Side-chain edits in a minibinder against Arabidopsis SAUR32

The surface this binder covered on SAUR32, an auxin-responsive protein from Arabidopsis thaliana, was a largely hydrophobic patch of helix and strand, bordered by loops and charged side chains. The 85-residue minibinder lay across it with two helices. All structures and binding outcomes here were predicted, and none was measured.

Target sequence: MGTGEKTLKSFQLHRKQSVKVKDVPKGCLAIKVGSQGEEQQRFIVPVLYFNHPLFMQLLKEAEDEYGFDQKGTITIPCHVEEFRYVQALIDGERSVYNGNNHHHRHGGRDQYHHLVGCFRA

Starting binder sequence: SEEERRTEEEAQRYFEELLRLAEEFLKEIQEVEDREIVLELTKDFVKIMLKFLRTPAAPEIDLEELKKGLEEMRKLIAEVRRAAQ

Backbone model:
């Protein structure tokens, strides 16, 4: 489960509080995620995601598919499950970044090499 | 070879500095309260970053151009904040 499109329609008919569009927390923004032809889901992500190499790969796909001159929120054209995987990786690195982990610096170098490979090839 | 190793080291330094500049700028966007402004700033940030997210032909020149683009965006942030007062 998670949020489906029936939930959005039910929100209009049954829920009368919480204006989610206006309540995006400071330091975050709302985006949409979904492959073309599929129903899109709304996610709220920290702005700092936009500096993570894995997230930048998704942004490259968004640029290739839609560009960034369109009105409205950023839409990432990947399956929701792929996005959740990337989100989990980014959140895991942020948790390790604050903790004691002797492999912390290797994570940064590995992602640098990932990014270079994606854009060189 | 020595030349290949030097070239890889330059590319690594380029991308490390690029990501550092990006993080500094995103932390400034983080402090902006107007959600519509954040959205438009983030779109502009992405367009700039993706332009430079490639193997640089001239790393120092490319980094200076990135810095100039980010600085122009900072001027827009300041104007928008003043207009919102």
């Amino acid at each position: 489960m998670g949020t489906g499109e029936k939930t959005l329609k039910s929100f209009q008919l049954h829920r009368k509080q919480s204006v989610k569009v206006k309540d995006v927390p400071k330091g975050c923004l709302a985006i949409k995620v979904g492959s073309q032809g599929e129903e899109q889901q709304r996610f709220i992500v920290p702005v700092l995601y936009f500096n993570h190499p894995l997230f930048m790969q998704l942004l490259k796909e968004a640029e290739d598919e839609y560009g960034f001159d369109q009105k409205g929120t950023i839409t990432i054209p990947c399956h929701v499950e792929e996005f959740r995987y990337v989100q989990a990786l980014i959140d895991g690195e942020r948790s390790v970044y604050n903790g004691n982990n002797h492999h912390h610096r290797h994570g940064g170098r590995d992602q640098y090499h990932h990014l270079v490979g994606c854009f060189r090839a | 070879s020595e030349e290949e190793r030097r070239t890889e080291e330059e590319a690594q330094r380029y991308f490390e500095e690029l990501l550092r500049l990006a993080e500094e700028f995103l932390k400034e966007i983080q402090e902006v309260e107007d959600r519509e402004i954040v959205l438009e700033l983030t779109k502009d940030f992405v367009k700039i970053m993706l332009k430079f997210l490639r193997t640089p032909a001239a790393p120092e020149i490319d980094l200076e151009e990135l810095k100039k683009g980010l600085e122009e965006m900072r001027k827009l942030i300041a104007e928008v904040r003043r207009a919102a007062q």

At the start, binder Leu26 in helix 1 and Thr42, Phe45 and Val46 in helix 2 gathered around target Phe50. Each mutant was made from the best design so far and compared with it.

The first mutant, p.Leu50Lys in helix 2, was predicted to diminish binding greatly. The leucine had rested against target Lys60 and Glu63. Lysine still touched Lys60 and formed salt bridges with target Glu63 and Asp64, but the pose shifted. The new charge pairs apparently could not replace the leucine's nonpolar packing.

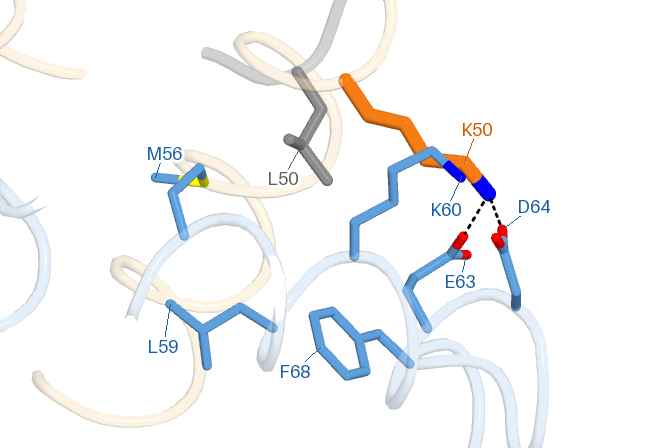
The p.Leu50Lys edit, with the old side chain gray, the new one orange and target residues, including Lys60, Glu63 and Asp64, blue. Dashes in these pictures mark polar contacts in a single prediction; the text goes by what most predictions agree on, which may be fewer bonds.

In the loop between the two helices, p.Glu33Tyr was expected to hurt. Glutamate had formed a salt bridge with target Lys26, whereas tyrosine met target Leu8 in a shifted pose. Losing the charge may have loosened this end of the binder.

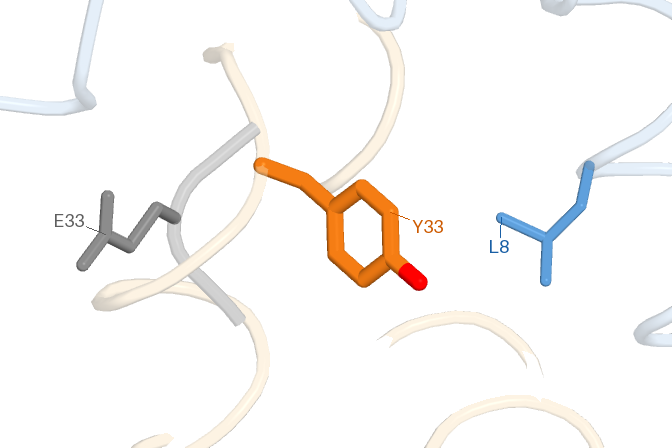
The p.Glu33Tyr edit beside target Leu8, with the old binder laid onto the new pose.

The helix 1 edit p.Gln30Tyr was predicted to be tolerated, without benefit. Glutamine had touched target Gly27 and Leu48, and the ring kept only Gly27, so its extra bulk found no new partner.

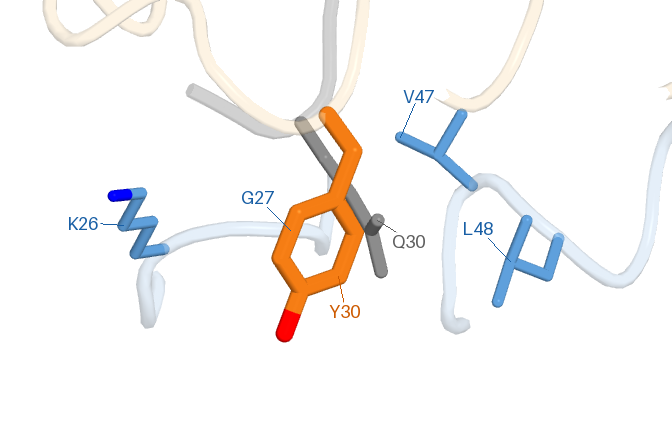
The p.Gln30Tyr edit with target Lys26, Gly27, Val47 and Leu48.

With p.Leu50Arg, predicted binding hardly changed. Like lysine, arginine bridged to target Glu63 and Asp64 in a shifted pose, but it also preserved the leucine's packing against both Lys60 and Glu63, despite the like charge of Lys60. That retained packing may be why it fared better than lysine.

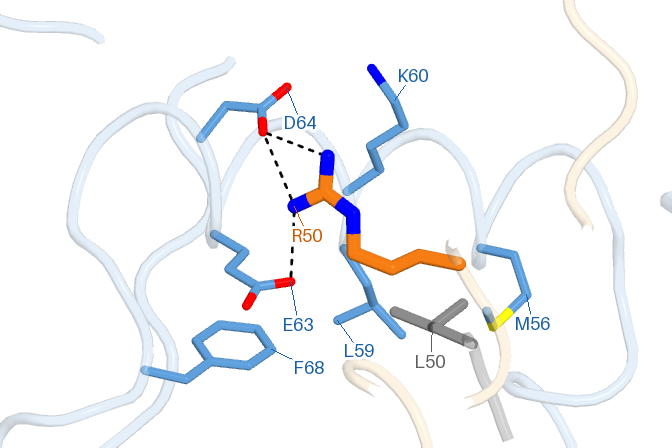
The p.Leu50Arg edit near target Lys60, Glu63 and Asp64.

Adding a hydroxyl in helix 1 through p.Phe15Tyr was expected neither to help nor to hurt. The ring stayed on target Val116 and gained packing and a backbone hydrogen bond with target Tyr112. Elsewhere, binder Arg35 lost its hydrogen bonds to the target backbone, perhaps cancelling any benefit.

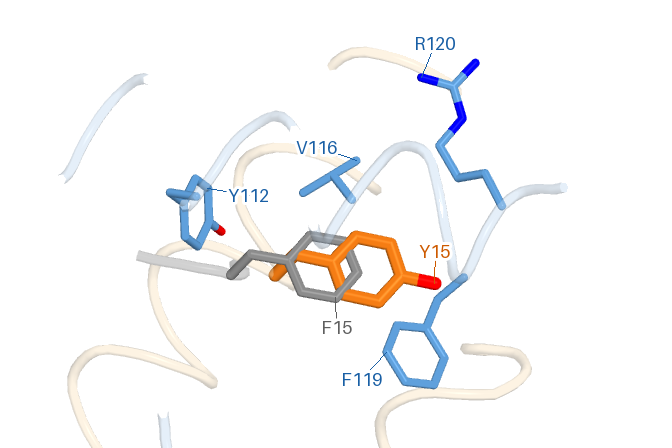
The p.Phe15Tyr edit with target Tyr112, Val116, Phe119 and Arg120.

The combined mutant p.Leu26Tyr/p.Gln30Asp/p.Leu53Met/p.Thr55Gln was predicted to be neutral. In helix 1, tyrosine kept the leucine's contacts except target Leu48, and aspartate traded the glutamine's packing for a hydrogen bond to the backbone of target Gly27. In helix 2, methionine covered the same hydrophobic residues as leucine, and glutamine hydrogen-bonded to target Arg120, which threonine had only grazed. The individual effects could not be separated, and the start remained the best design so far.

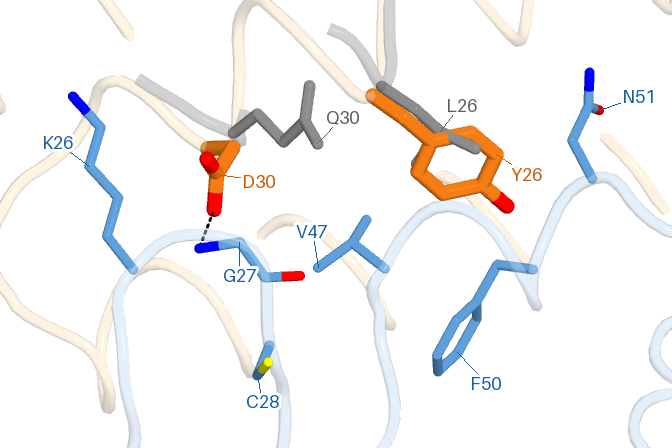
The p.Leu26Tyr/p.Gln30Asp edits near target Gly27, Val47, Phe50 and Asn51, with the old binder laid onto the new pose.

Lengthening a helix 2 side chain with p.Val38Leu brought a predicted gain. Valine had scarcely reached target Cys28, Leu29 and Val47, while leucine settled against Gly27, Leu29 and Val47 as the pose shifted. The extra carbon probably let it fill space beside these nonpolar residues. The edit was carried forward.

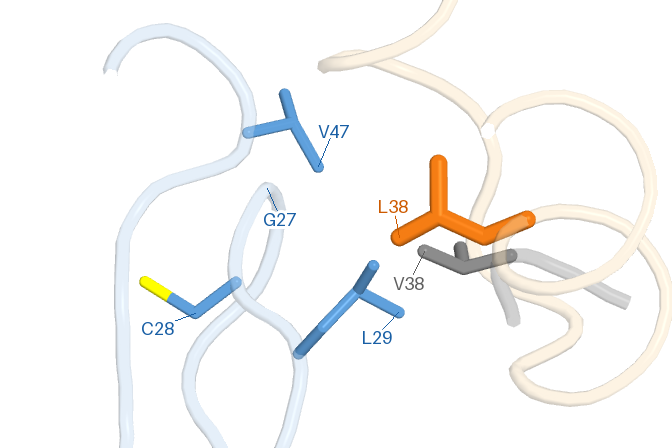
The p.Val38Leu edit with target Gly27, Cys28, Leu29 and Val47.

One turn along the helix, p.Thr42Ile was predicted to boost binding slightly and was also kept. Threonine had contacted target Leu29 and Phe50, and isoleucine contacted Val47 and Phe50. Replacing a hydroxyl with hydrocarbon plausibly suited these greasy surroundings, although binder Leu38 gave up its own contact with target Val47.

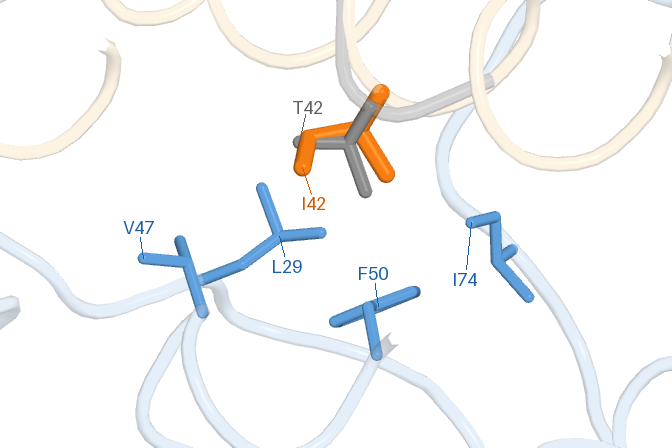
The p.Thr42Ile edit among target Leu29, Val47, Phe50 and Ile74.

Near the beginning of helix 2, p.Arg35Gln left predicted binding about level. Arginine had hydrogen-bonded to the backbone of target Val24 and Pro25. Glutamine stayed against Val24 and bonded to the backbone of target Cys28 instead, suggesting that a neutral polar group could serve here too.

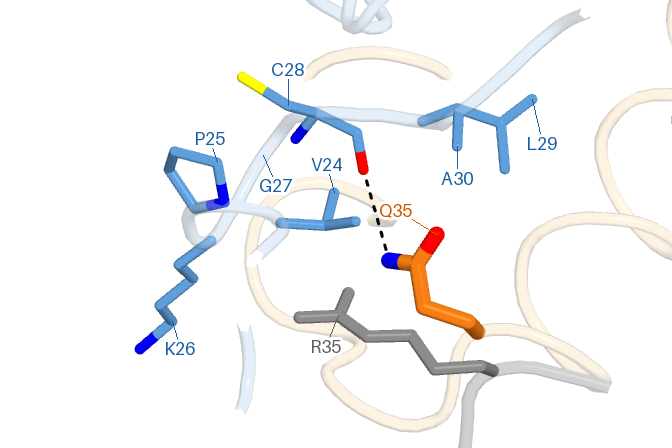
The p.Arg35Gln edit beside target Val24, Pro25 and Cys28.

The charge reversal p.Arg54Glu, late in helix 2, was predicted to be tolerated but offered no advantage. A hydrogen bond to the backbone of target Arg120 gave way to contact with target Cys118, and the pose shifted. The positive charge seemed dispensable in this design.

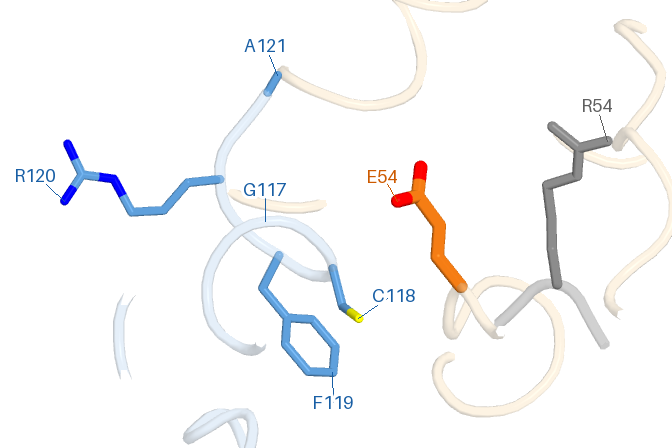
The p.Arg54Glu edit with target residues Gly117 through Ala121.

Neither a gain nor a loss was predicted for p.Leu39Ala/p.Ile42Thr/p.Lys43Leu/p.Arg54Lys, all in helix 2. Alanine lost target Thr73 and only brushed Leu29, while threonine exchanged target Val47 for Leu29. Leucine at position 43 kept target Phe68 and Ile74 but could not make the lysine's hydrogen bonds to the backbone of Gln70 and Gly72. The new binder Lys54 spread along target Gly117 through Arg120, possibly offsetting those losses. None of these edits was kept.

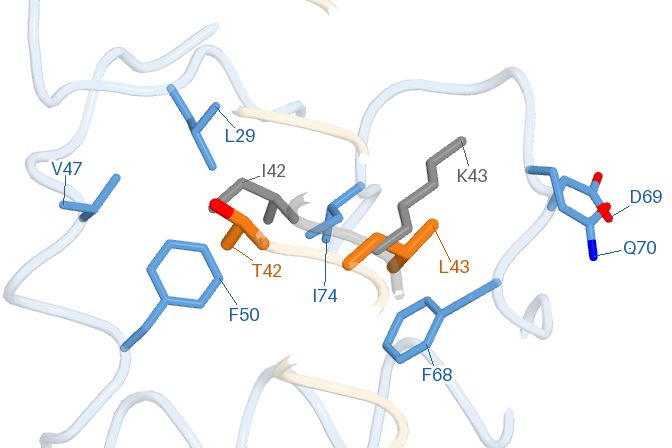
The p.Ile42Thr/p.Lys43Leu edits near target Leu29, Phe50, Phe68 and Ile74.

A predicted loss followed from p.Lys47His, in the middle of helix 2. Lysine had lain against target Phe68 and formed a salt bridge with Asp69. Histidine, shorter and mostly uncharged, did neither and merely skimmed target Gln70. Both reach and charge probably mattered here.

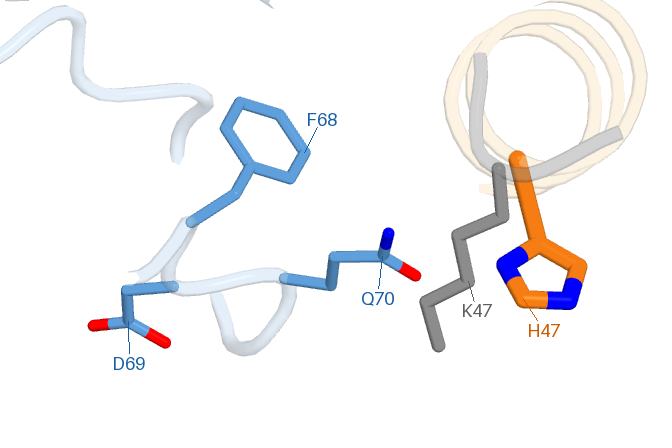
The p.Lys47His edit with target Phe68, Asp69 and Gln70.

The mutant p.Leu50Gln was predicted to be severely damaging. In the best design so far, the leucine touched target Met56 as well as Lys60 and Glu63, and glutamine lost Met56. Together with the lysine result, this suggested a preference for leucine's nonpolar bulk. Arginine had been tolerated, however, so polarity alone was not the explanation, and the contacts did not fully account for the size of the loss.

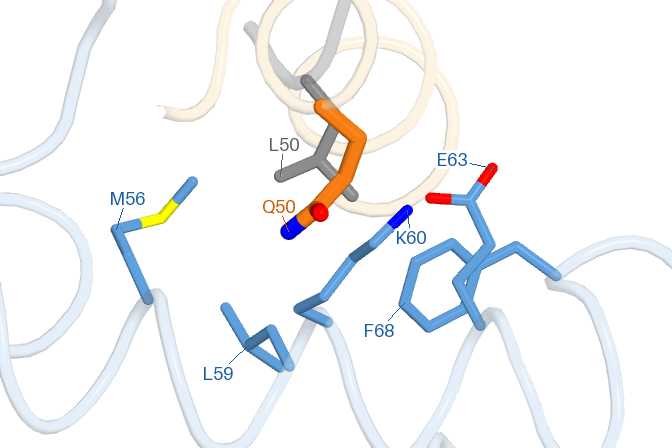
The p.Leu50Gln edit near target Met56, Lys60 and Glu63.

Spanning both helices, p.Gln12Glu/p.Ala22Ser/p.Met49Phe/p.Pro56Ile was predicted to be advantageous. Binder positions 12, 22 and 56 had lacked any consistent target contact. In a shifted pose, glutamate now paired with target Arg109 and touched Tyr112, while serine just reached target Asn51. Phenylalanine retained the methionine's contact with target Met56. Isoleucine lay against target Tyr112 and Val116 and made a backbone hydrogen bond with Arg120, and removing proline may also have steadied the end of helix 2. Broader coverage of the target's C-terminal helix was a plausible cause, but no single edit could be credited. All four were carried forward.

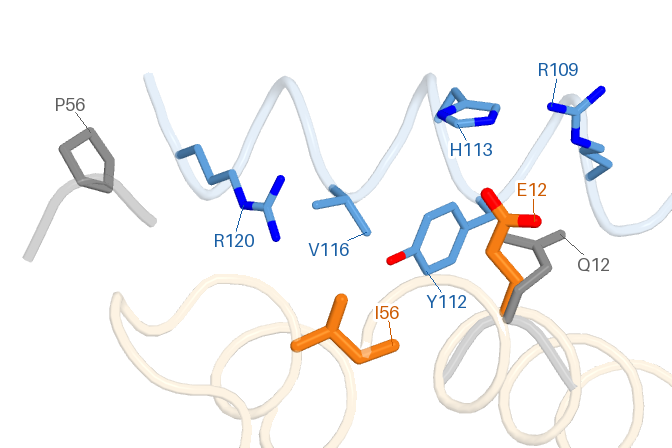
The p.Gln12Glu/p.Pro56Ile edits near target Arg109, Tyr112, Val116 and Arg120, with the old binder laid onto the new pose.

On that background, p.Leu53Gln in helix 2 was expected to help slightly and was kept. Leucine had touched target Leu115 and Phe119, and glutamine retained only Phe119, which did not explain the improvement. Changes elsewhere may have contributed, as binder Leu19 and Phe49 both gained contact with target Tyr112, although binder Glu12 lost its salt bridge.

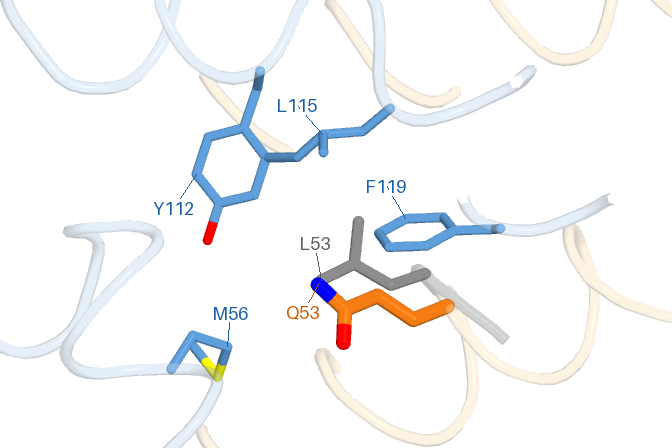
The p.Leu53Gln edit with target Met56, Tyr112, Leu115 and Phe119.

Tried again in this newer setting, p.Arg35Gln made no appreciable difference to predicted binding and was not kept. Arginine's hydrogen bond to the backbone of target Cys28 was replaced by glutamine's contact with target Val24, so that bond did not appear essential.

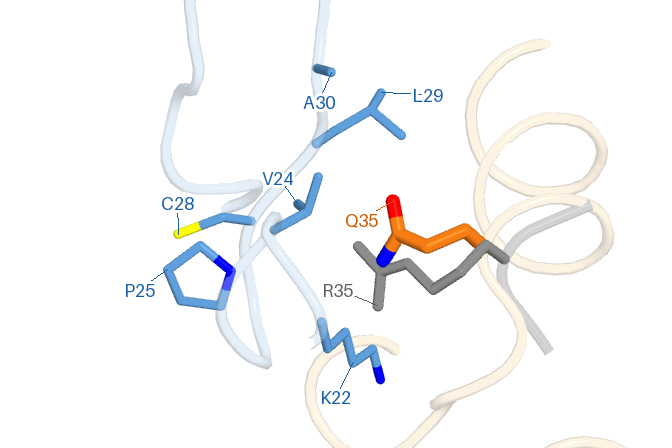
The p.Arg35Gln edit near target Lys22, Val24 and Cys28.

The best design overall carried p.Gln12Glu/p.Ala22Ser/p.Val38Leu/p.Thr42Ile/p.Met49Phe/p.Leu53Gln/p.Pro56Ile. It represented a large predicted gain over the start, and its interface was modelled with confidence.

Final binder sequence: SEEERRTEEEAERYFEELLRLSEEFLKEIQEVEDREILLELIKDFVKIFLKFQRTIAAPEIDLEELKKGLEEMRKLIAEVRRAAQ

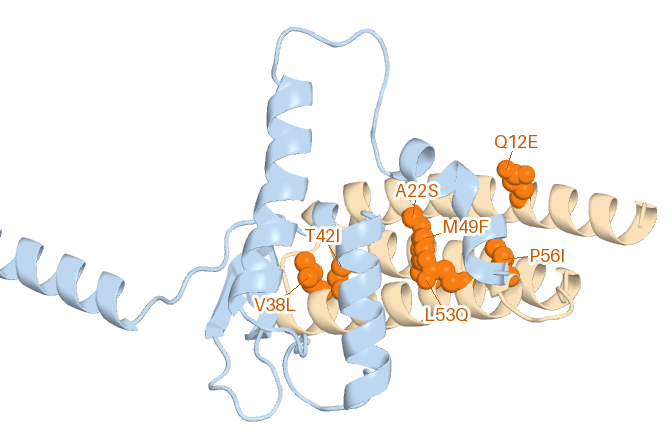
The whole final complex, with the target pale blue, the binder pale orange and side chains that differ from the start as orange spheres.

Taken together, the predictions favored a hydrophobic core around target Val47 and Phe50, supplied by binder Leu26, Ile29, Ile42, Phe45 and Val46, although positions 29, 45 and 46 were never varied. They preferred leucine to valine at binder position 38, even though its direct contacts did not persist in the final model, and slightly preferred isoleucine to threonine at 42. They also favored the set of edits that extended coverage of the target's C-terminal helix, where binder Phe15, Phe49 and Ile56 ended up against target Tyr112, Val116 or Phe119. Nearby, glutamine had a small edge over leucine at binder position 53.

Around that core, the predictions favored keeping binder Lys47 beside target Phe68 and Asp69, and glutamate at binder position 33, while positions 35 and 54 accepted other polar side chains. The substitutions to avoid were histidine at 47, tyrosine at 33 and, above all, lysine or glutamine at 50. Despite the acidic target residues nearby, nothing tried at that position was predicted to bind better than leucine.